Student: The target is a cell division protein from Klebsiella: MTDSLPVRLLPTEILAGAAIRSRDITLGDDPGINGQLWDPQRIDITAQQGTWERWTVRADRPQSFHIEGVMFQVRNVNGSAPFPEDRGWKDTVWIDGQVELLVYYNQPSWPHFPFQYLSQTLELADRGSIGQILVNPAP

The starting nanobody is: EVQLQASGGGLVQAGGSLRLSCAASRSIPLFDTMGWYRQAPGKQRELVASIILVDFTIYPDSVKGRFAISRDNAENTVYLQMNSLKPEDTAVYYCNTEDMDGREFWGQGTQVTVSS

A model of the two together, with the target as the first chain:
């Protein structure tokens, strides 16, 4: 029989009232994320499959932001409710100012092939506005 | 597929309160988004409140601080507590769910009328 999605496993963690992990992400005018250039040898974020986090992503200039392999909802745009085009589960968001994302790690990354998160402004991405997320499989 | 039934609307004086309920025909996964929307005559349907998980909520500025969404997973029900009601809140109120694939399911509306 087909199992349901692992949503049932998540209620226990949420119901226990565990503090959700929060991250501040800055996409600057200069290349780099949080001031760090892409380094294929560095894991910037380690996460667990089946968990979720709150990300606050600020862009110094308007740009598109993408996270591979995960899904997120935009929960706040510059202090206000998101417009309809920003609602729902997404992997990419246009940021003019600051957004708050609910990020869900629904699948693990492959060993040695972490997911990337990046600015989709080609100049910034080409010059290293890319980070890496390792998502460990659920126990 | 889920079936949704909104109830609790009615006529109320300005400054009053109402509590809307949205009963679902089955349990709703925590990662499905549940929401309340409203549509006044001649206007576009607009979001009033949204909730995902237990307490990740969204409110537009027009209702923030006056309305509160909550969910009761044991009862498969979502609530909208509406306080300090204004005539501008008069509308048909709808609840919906959206799954992770973007599929939406909508309930029938319940009329809320706020008299001055």
């Amino acid at each position: 029989m087909t199992d349901s999605l692992p949503v049932r496993l998540l209620p226990t963690e949420i119901l226990a009232g565990a503090a959700i992990r929060s991250r501040d992400i800055t996409l600057g005018d200069d290349p780099g994320i949080n001031g760090q250039l892409w380094d294929p040898q560095r894991i910037d974020i380690t996460a667990q499959q089946g968990t979720w986090e709150r990300w606050t992503v600020r862009a110094d200039r308007p740009q598109s932001f993408h996270i591979e392999g995960v899904m997120f909802q935009v929960r706040n745009v510059n202090g206000s409710a998101p417009f309809p085009e920003d609602r729902g589960w997404k992997d990419t968001v246009w940021i003019d100012g600051q957004v708050e994302l609910l990020v869900y790690y629904n699948q693990p990354s492959w060993p040695h092939f972490p997911f990337q998160y990046l600015s989709q402004t080609l100049e910034l991405a080409d010059r290293g506005s890319i980070g890496q997320i390792l998502v460990n499989p659920a126990p | 597929e889920v079936q949704l039934q909104a109830s609790g609307g009615g006529l109320v004086q300005a400054g009053g309160s109402l509590r809307l309920s949205c009963a679902a025909s089955r349990s709703i996964p925590l990662f499905d988004t549940m929401g309340w929307y409203r549509q006044a005559p001649g206007k576009q349907r607009e979001l009033v409140a949204s909730i995902i998980l237990v307490d990740f909520t969204i409110y537009p500025d027009s209702v923030k601080g006056r309305f509160a969404i909550s969910r009761d997973n044991a009862e498969n029900t979502v609530y909208l507590q509406m306080n300090s009601l204004k005539p501008e809140d008069t509308a048909v109120y709808y609840c919906n769910t959206e799954d992770m694939d973007g599929r939406e399911f909508w309930g029938q509306g319940t009329q809320v009328t706020v008299s001055s």

All structures and binding outcomes here are computed predictions rather than measurements.

Numbering sequentially along each chain, does the binder's I58E mutant bind more tightly than the starting design?

Tutor: No; predicted binding is far weaker. In CDR2, I58 rests against the target's R75, A81 and P82, whereas the mutant has no reliable pose. Glutamate might seem a natural partner for arginine, but partly burying its charge beside alanine and proline may cost more than pairing repays.

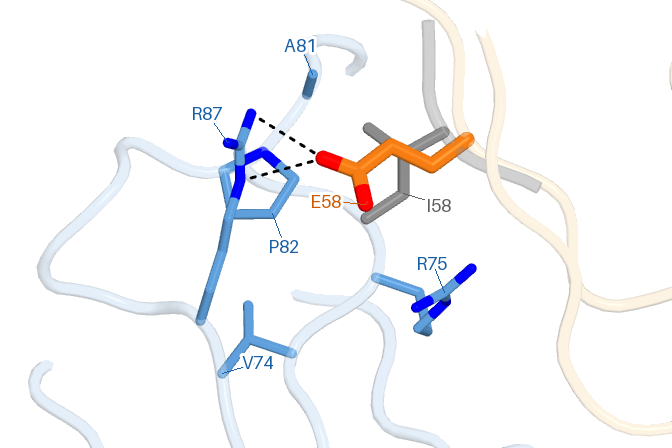
I58E near target R75, A81 and P82, with the old side chain gray, the new one orange and target residues blue. Throughout, dashed lines are the polar contacts of just the one model drawn; a bond that most other predictions lack is treated as absent in the text.

Student: Is D101S an upgrade?

Tutor: No, more of a predicted sidegrade. Neither aspartate nor serine holds a steady target contact at this CDR3 position, so the charge seems dispensable. Binder F31 loses touch with target L10 at no apparent cost. The starting design remains the incumbent.

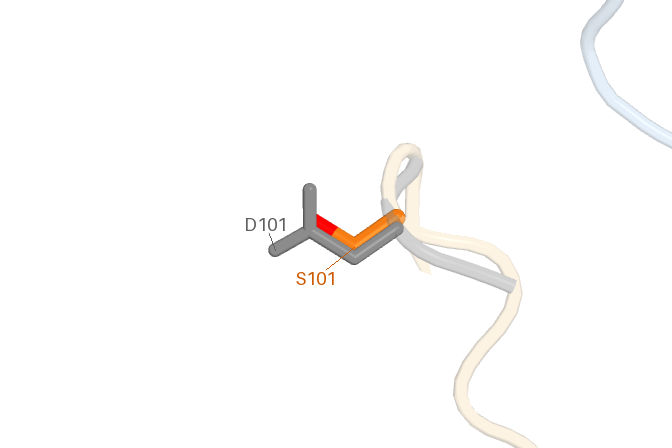
D101S, with no target residue close enough to be drawn.

Student: Is Y59G a favourable substitution?

Tutor: No, it is predicted to be unfavourable. Y59 in CDR2 only grazes target A81, yet the glycine mutant cannot be placed with confidence. That faint contact explains little; perhaps tyrosine supports the binder's local fold, which flexible glycine would loosen.

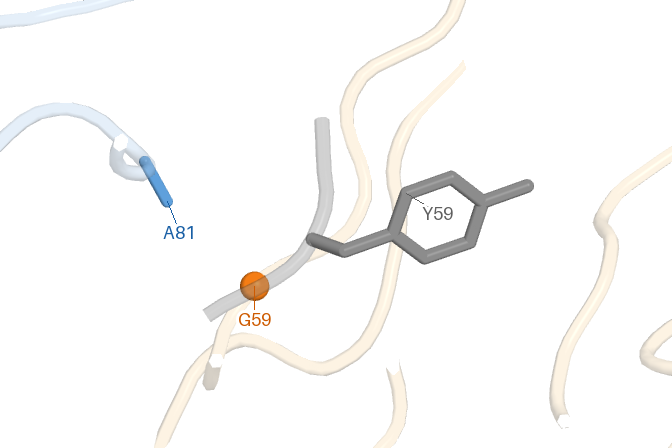
Y59G beside target A81.

Student: True or false: compared with the incumbent, M100Y changes binding very little.

Tutor: True, as modelled. M100 in CDR3 lies against the target's M71, W89 and Y104. Tyrosine keeps those partners and reaches target N106, while binder F31 again loses target L10. This patch seems to accept either a flexible hydrophobic chain or an aromatic ring. Methionine stays.

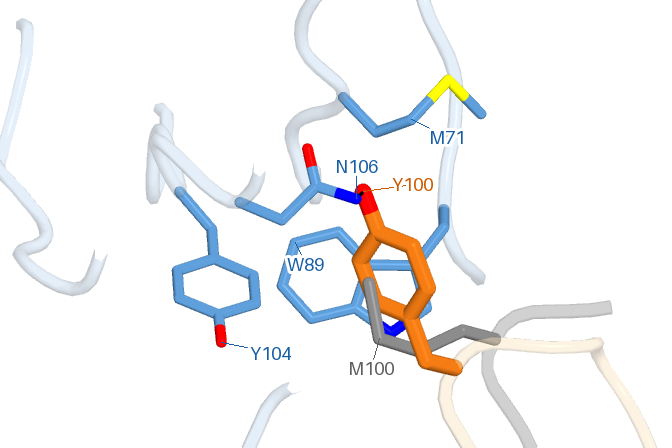
M100Y among target M71, W89, Y104 and N106.

Student: What happens to affinity when S50V and F56T are introduced together?

Tutor: Predicted affinity falls sharply. In CDR2, S50 brushes target R75, while F56 nestles against the target's I20, W52, R54 and L102 and makes a backbone hydrogen bond to R75. The mutant has no dependable pose. Losing the ring is a plausible cause, but this pair cannot separate the substitutions.

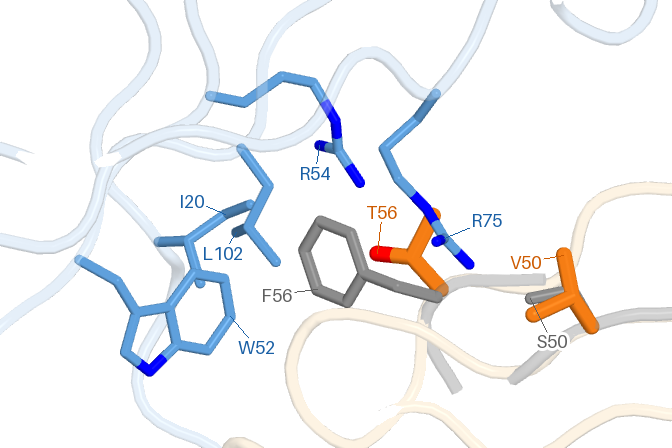
S50V and F56T laid onto the incumbent's pose, near target I20, W52, R54, R75 and L102.

Student: Does Y59R bind more tightly than the incumbent?

Tutor: No; computed binding is much weaker. No trustworthy pose emerges, which tyrosine's light touch on target A81 hardly explains. Since both glycine and arginine do worse, the aromatic side chain may help shape the binder itself.

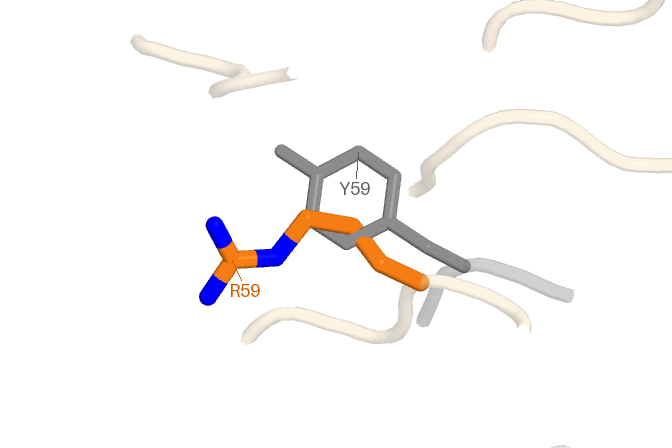
Y59R, with no target residue near enough to show.

Student: Is I51V with D99R an upgrade?

Tutor: No, the prediction is a sidegrade. I51 in CDR2 skims target R75, and valine makes no lasting contact. In CDR3, position 99 only grazes target W89 with either charge, suggesting that both sites are peripheral. Binder F31 also loses its packing against target L10 and W89. Neither substitution is kept.

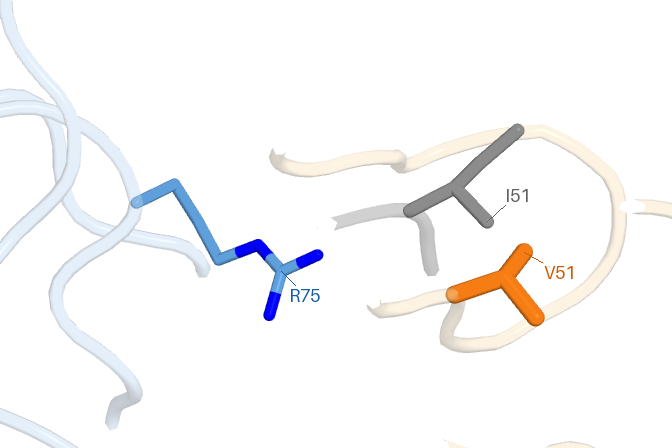
I51V beside target R75.

Student: Could you say whether P29V is favourable?

Tutor: It is strongly unfavourable in the prediction. P29 in CDR1 leans on target V7, and the mutant's placement is uncertain. Valine is also nonpolar, so the missing ingredient may be proline's ring, which restricts the backbone and could hold the loop in shape.

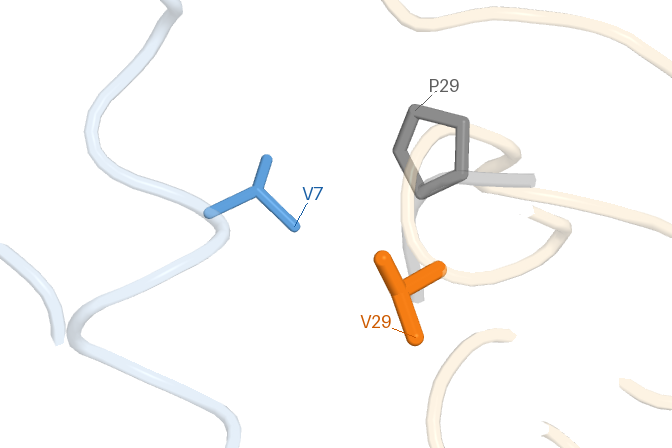
P29V laid onto the incumbent's pose, beside target V7.

Student: True or false: L30M with D32S changes binding very little.

Tutor: False; predicted binding improves, and this mutant becomes the incumbent. In CDR1, L30 scarcely reaches target I14, whereas methionine settles against target Y104. Position 32 has no steady contact before or after. Binder D55 gains target A16, and binder F31 loses target L10. Methionine's flexible, sulfur-bearing chain suits aromatic neighbours, but either substitution could be responsible.

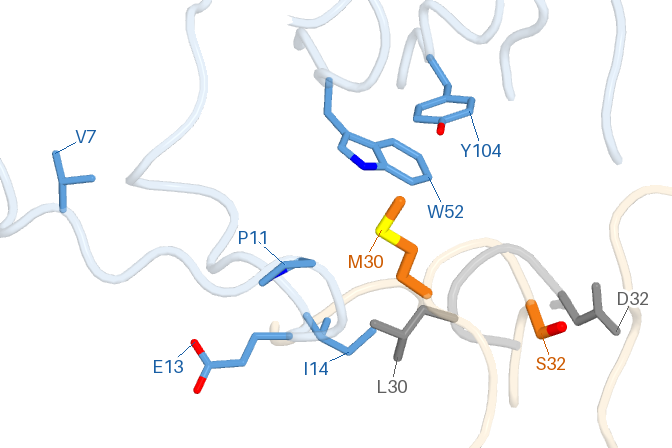
L30M and D32S near target V7, I14, W52 and Y104.

Student: What happens to affinity with L53W and V54W?

Tutor: Modelled affinity drops steeply. These CDR2 residues already have partners: L53 meets target W52 and L102, and V54 meets target I14, L15 and A16. With both tryptophans, no convincing pose remains. Crowding seems likely, though neither can be blamed alone.

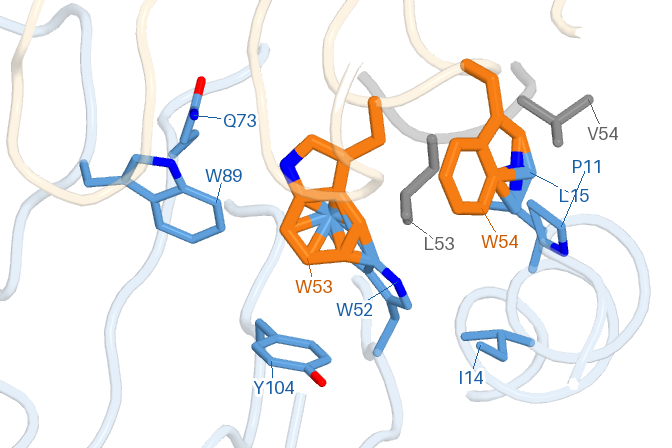
L53W and V54W near target I14, L15, W52 and W89.

Student: Does I58S bind more tightly than the incumbent?

Tutor: Yes, it is predicted to bind far more tightly, and it is carried forward. Isoleucine packs against target R75, A81 and P82; serine keeps A81 and hydrogen bonds to both the backbone and side chain of R75.

The pose shifts too. Binder S50 gains a hydrogen bond to target R75, binder F56 reaches target L101, and binder Y59 pairs backbone to backbone with target A81. Binder F31 gives up its backbone hydrogen bond to target W89, and binder D55 leaves target A16. Given glutamate's result, the site seems to favour a small, neutral hydrogen bonding group that lets the backbones approach.

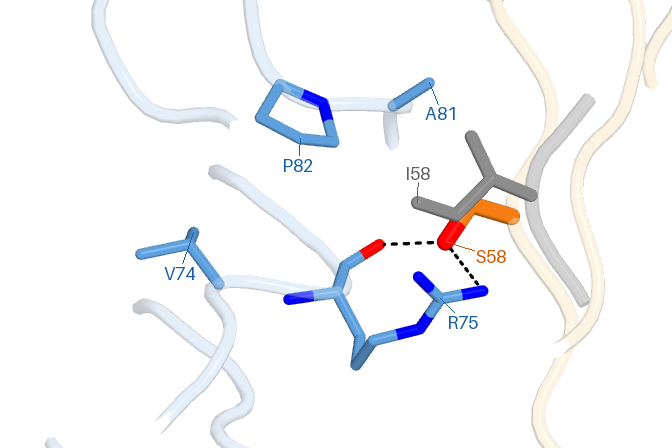
I58S among target V74, R75, A81 and P82.

Student: Is V54T an upgrade?

Tutor: Yes, a predicted upgrade, giving a new incumbent. In the shifted pose, V54 has no stable partner, but threonine rests on target L15. Binder D55 gains a salt bridge with target R54, binder S50 adds a backbone hydrogen bond to target R75, and binder F56 trades target L101 for I20. Threonine keeps valine's branched shape, and its hydroxyl may better suit a partly exposed position.

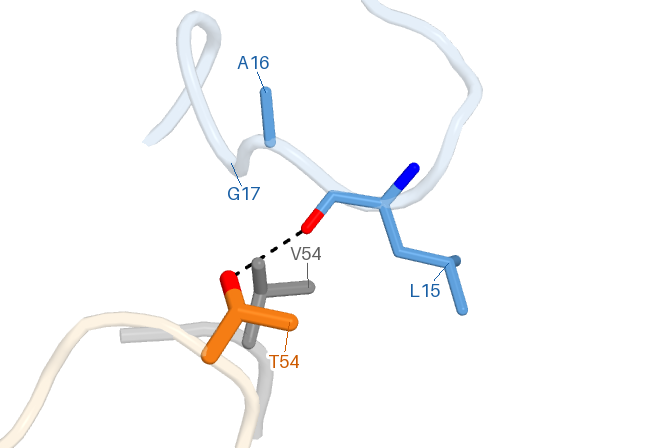
V54T beside target L15, A16 and G17.

Student: Is F56D a favourable change?

Tutor: No, it is computed to be highly unfavourable. F56 now contacts the target's I20, W52, R54, R75 and L102, with a backbone hydrogen bond to R75. Aspartate yields no reliable pose. Despite the nearby arginines, a small charged group apparently cannot replace a broad nonpolar ring.

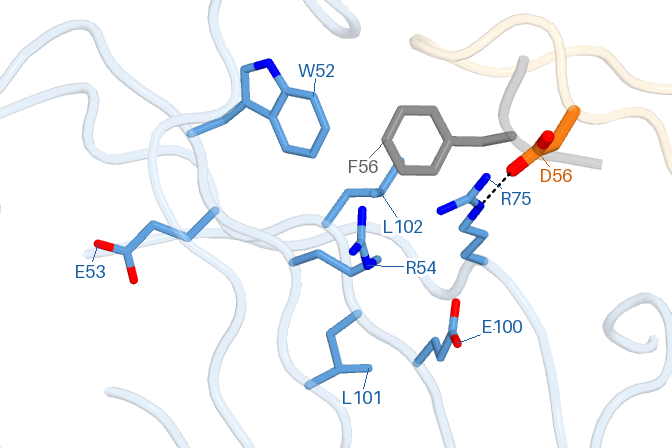
F56D among target W52, R54, R75, E100 and L102.

Student: True or false: S50F changes binding very little.

Tutor: False; predicted binding deteriorates severely. S50 hydrogen bonds to target R75, and the mutant cannot be confidently positioned. Phenylalanine removes the hydroxyl and adds a bulky ring where there is probably little room.

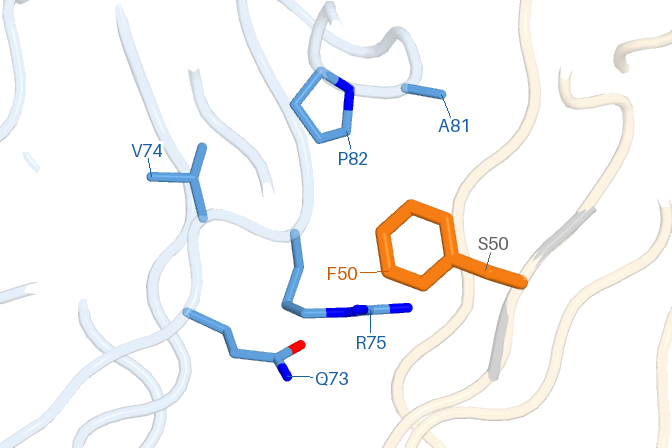
S50F laid onto the incumbent's pose, near target Q73, V74, R75 and P82.

Student: What happens to affinity when F56T is introduced alone?

Tutor: Expected affinity falls a long way. F56 covers the patch around target W52 and L102, while threonine leaves the pose unresolved. This substitution is therefore damaging without S50V, at least in this incumbent. Since neutral threonine and charged aspartate both fare badly, the lost ring is the likeliest shared cause.

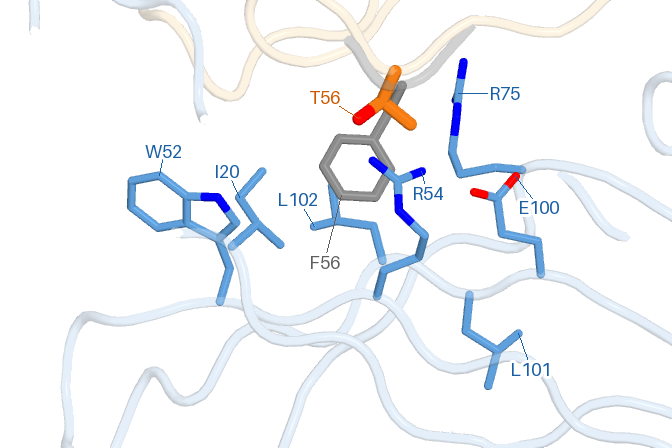
F56T laid onto the incumbent's pose, near target I20, W52, R54, R75 and L102.

Student: Does E98Y bind more tightly than the incumbent?

Tutor: No; modelled binding is far weaker. E98 in CDR3 has no persistent target contact, yet the mutant lacks a credible pose. The contacts do not explain this, although an effect on the loop's shape is possible.

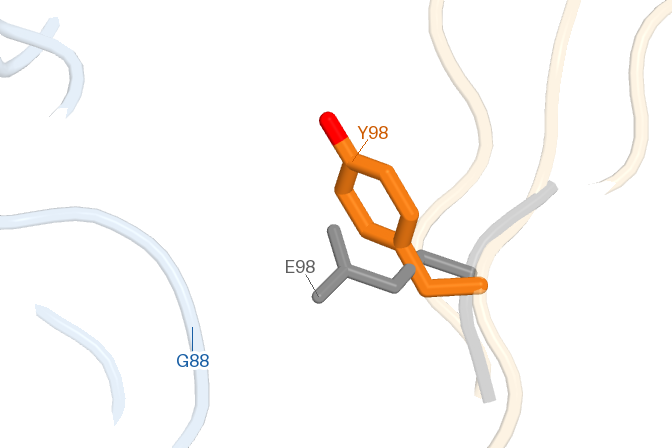
E98Y laid onto the incumbent's pose, near target G88.

Student: Which design comes out best overall?

Tutor: The one carrying L30M, D32S, V54T and I58S. It is predicted to bind far better than the start, with a confidently modelled interface.

Its sequence is: EVQLQASGGGLVQAGGSLRLSCAASRSIPMFSTMGWYRQAPGKQRELVASIILTDFTSYPDSVKGRFAISRDNAENTVYLQMNSLKPEDTAVYYCNTEDMDGREFWGQGTQVTVSS

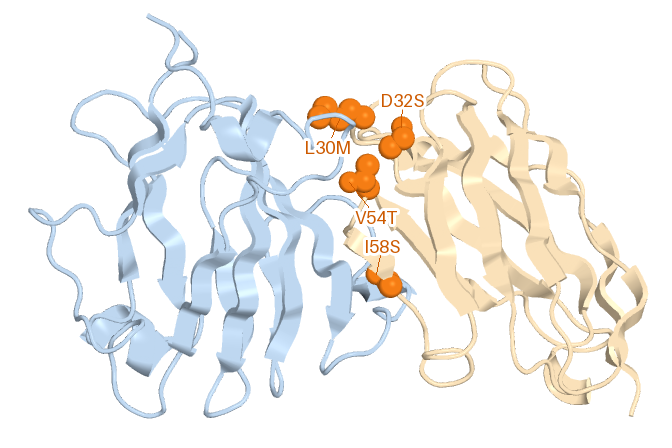
The final complex, with the target pale blue, the binder pale orange and side chains that differ from the start as orange spheres.

Student: What does this target want from a binder?

Tutor: The predictions favour an interface led by CDR2, combining nonpolar packing with hydrogen bonds. The binder's aromatic F56 and aliphatic I52 and L53 gather around target L102, with F56 and L53 also covering target W52. Small, neutral serines at binder positions 50 and 58 engage target R75, while backbone hydrogen bonds join binder T57 and Y59 to target N76 and A81. Nearby, binder T54 meets target L15, and binder D55 pairs its charge with target R54.

The other loops supply hydrophobic side chains, with binder M30, F31 and M100 sharing the target's aromatic surface of W52, W89 and Y104. Tyrosine serves about equally at binder position 100, and positions 51, 99 and 101 tolerate the substitutions tried.

The predictions also favour keeping the binder's P29, Y59 and E98, even though their side chains touch the target little or not at all. They argue against glutamate at 58, a bulky ring at 50, paired tryptophans at 53 and 54, and a small polar replacement for F56.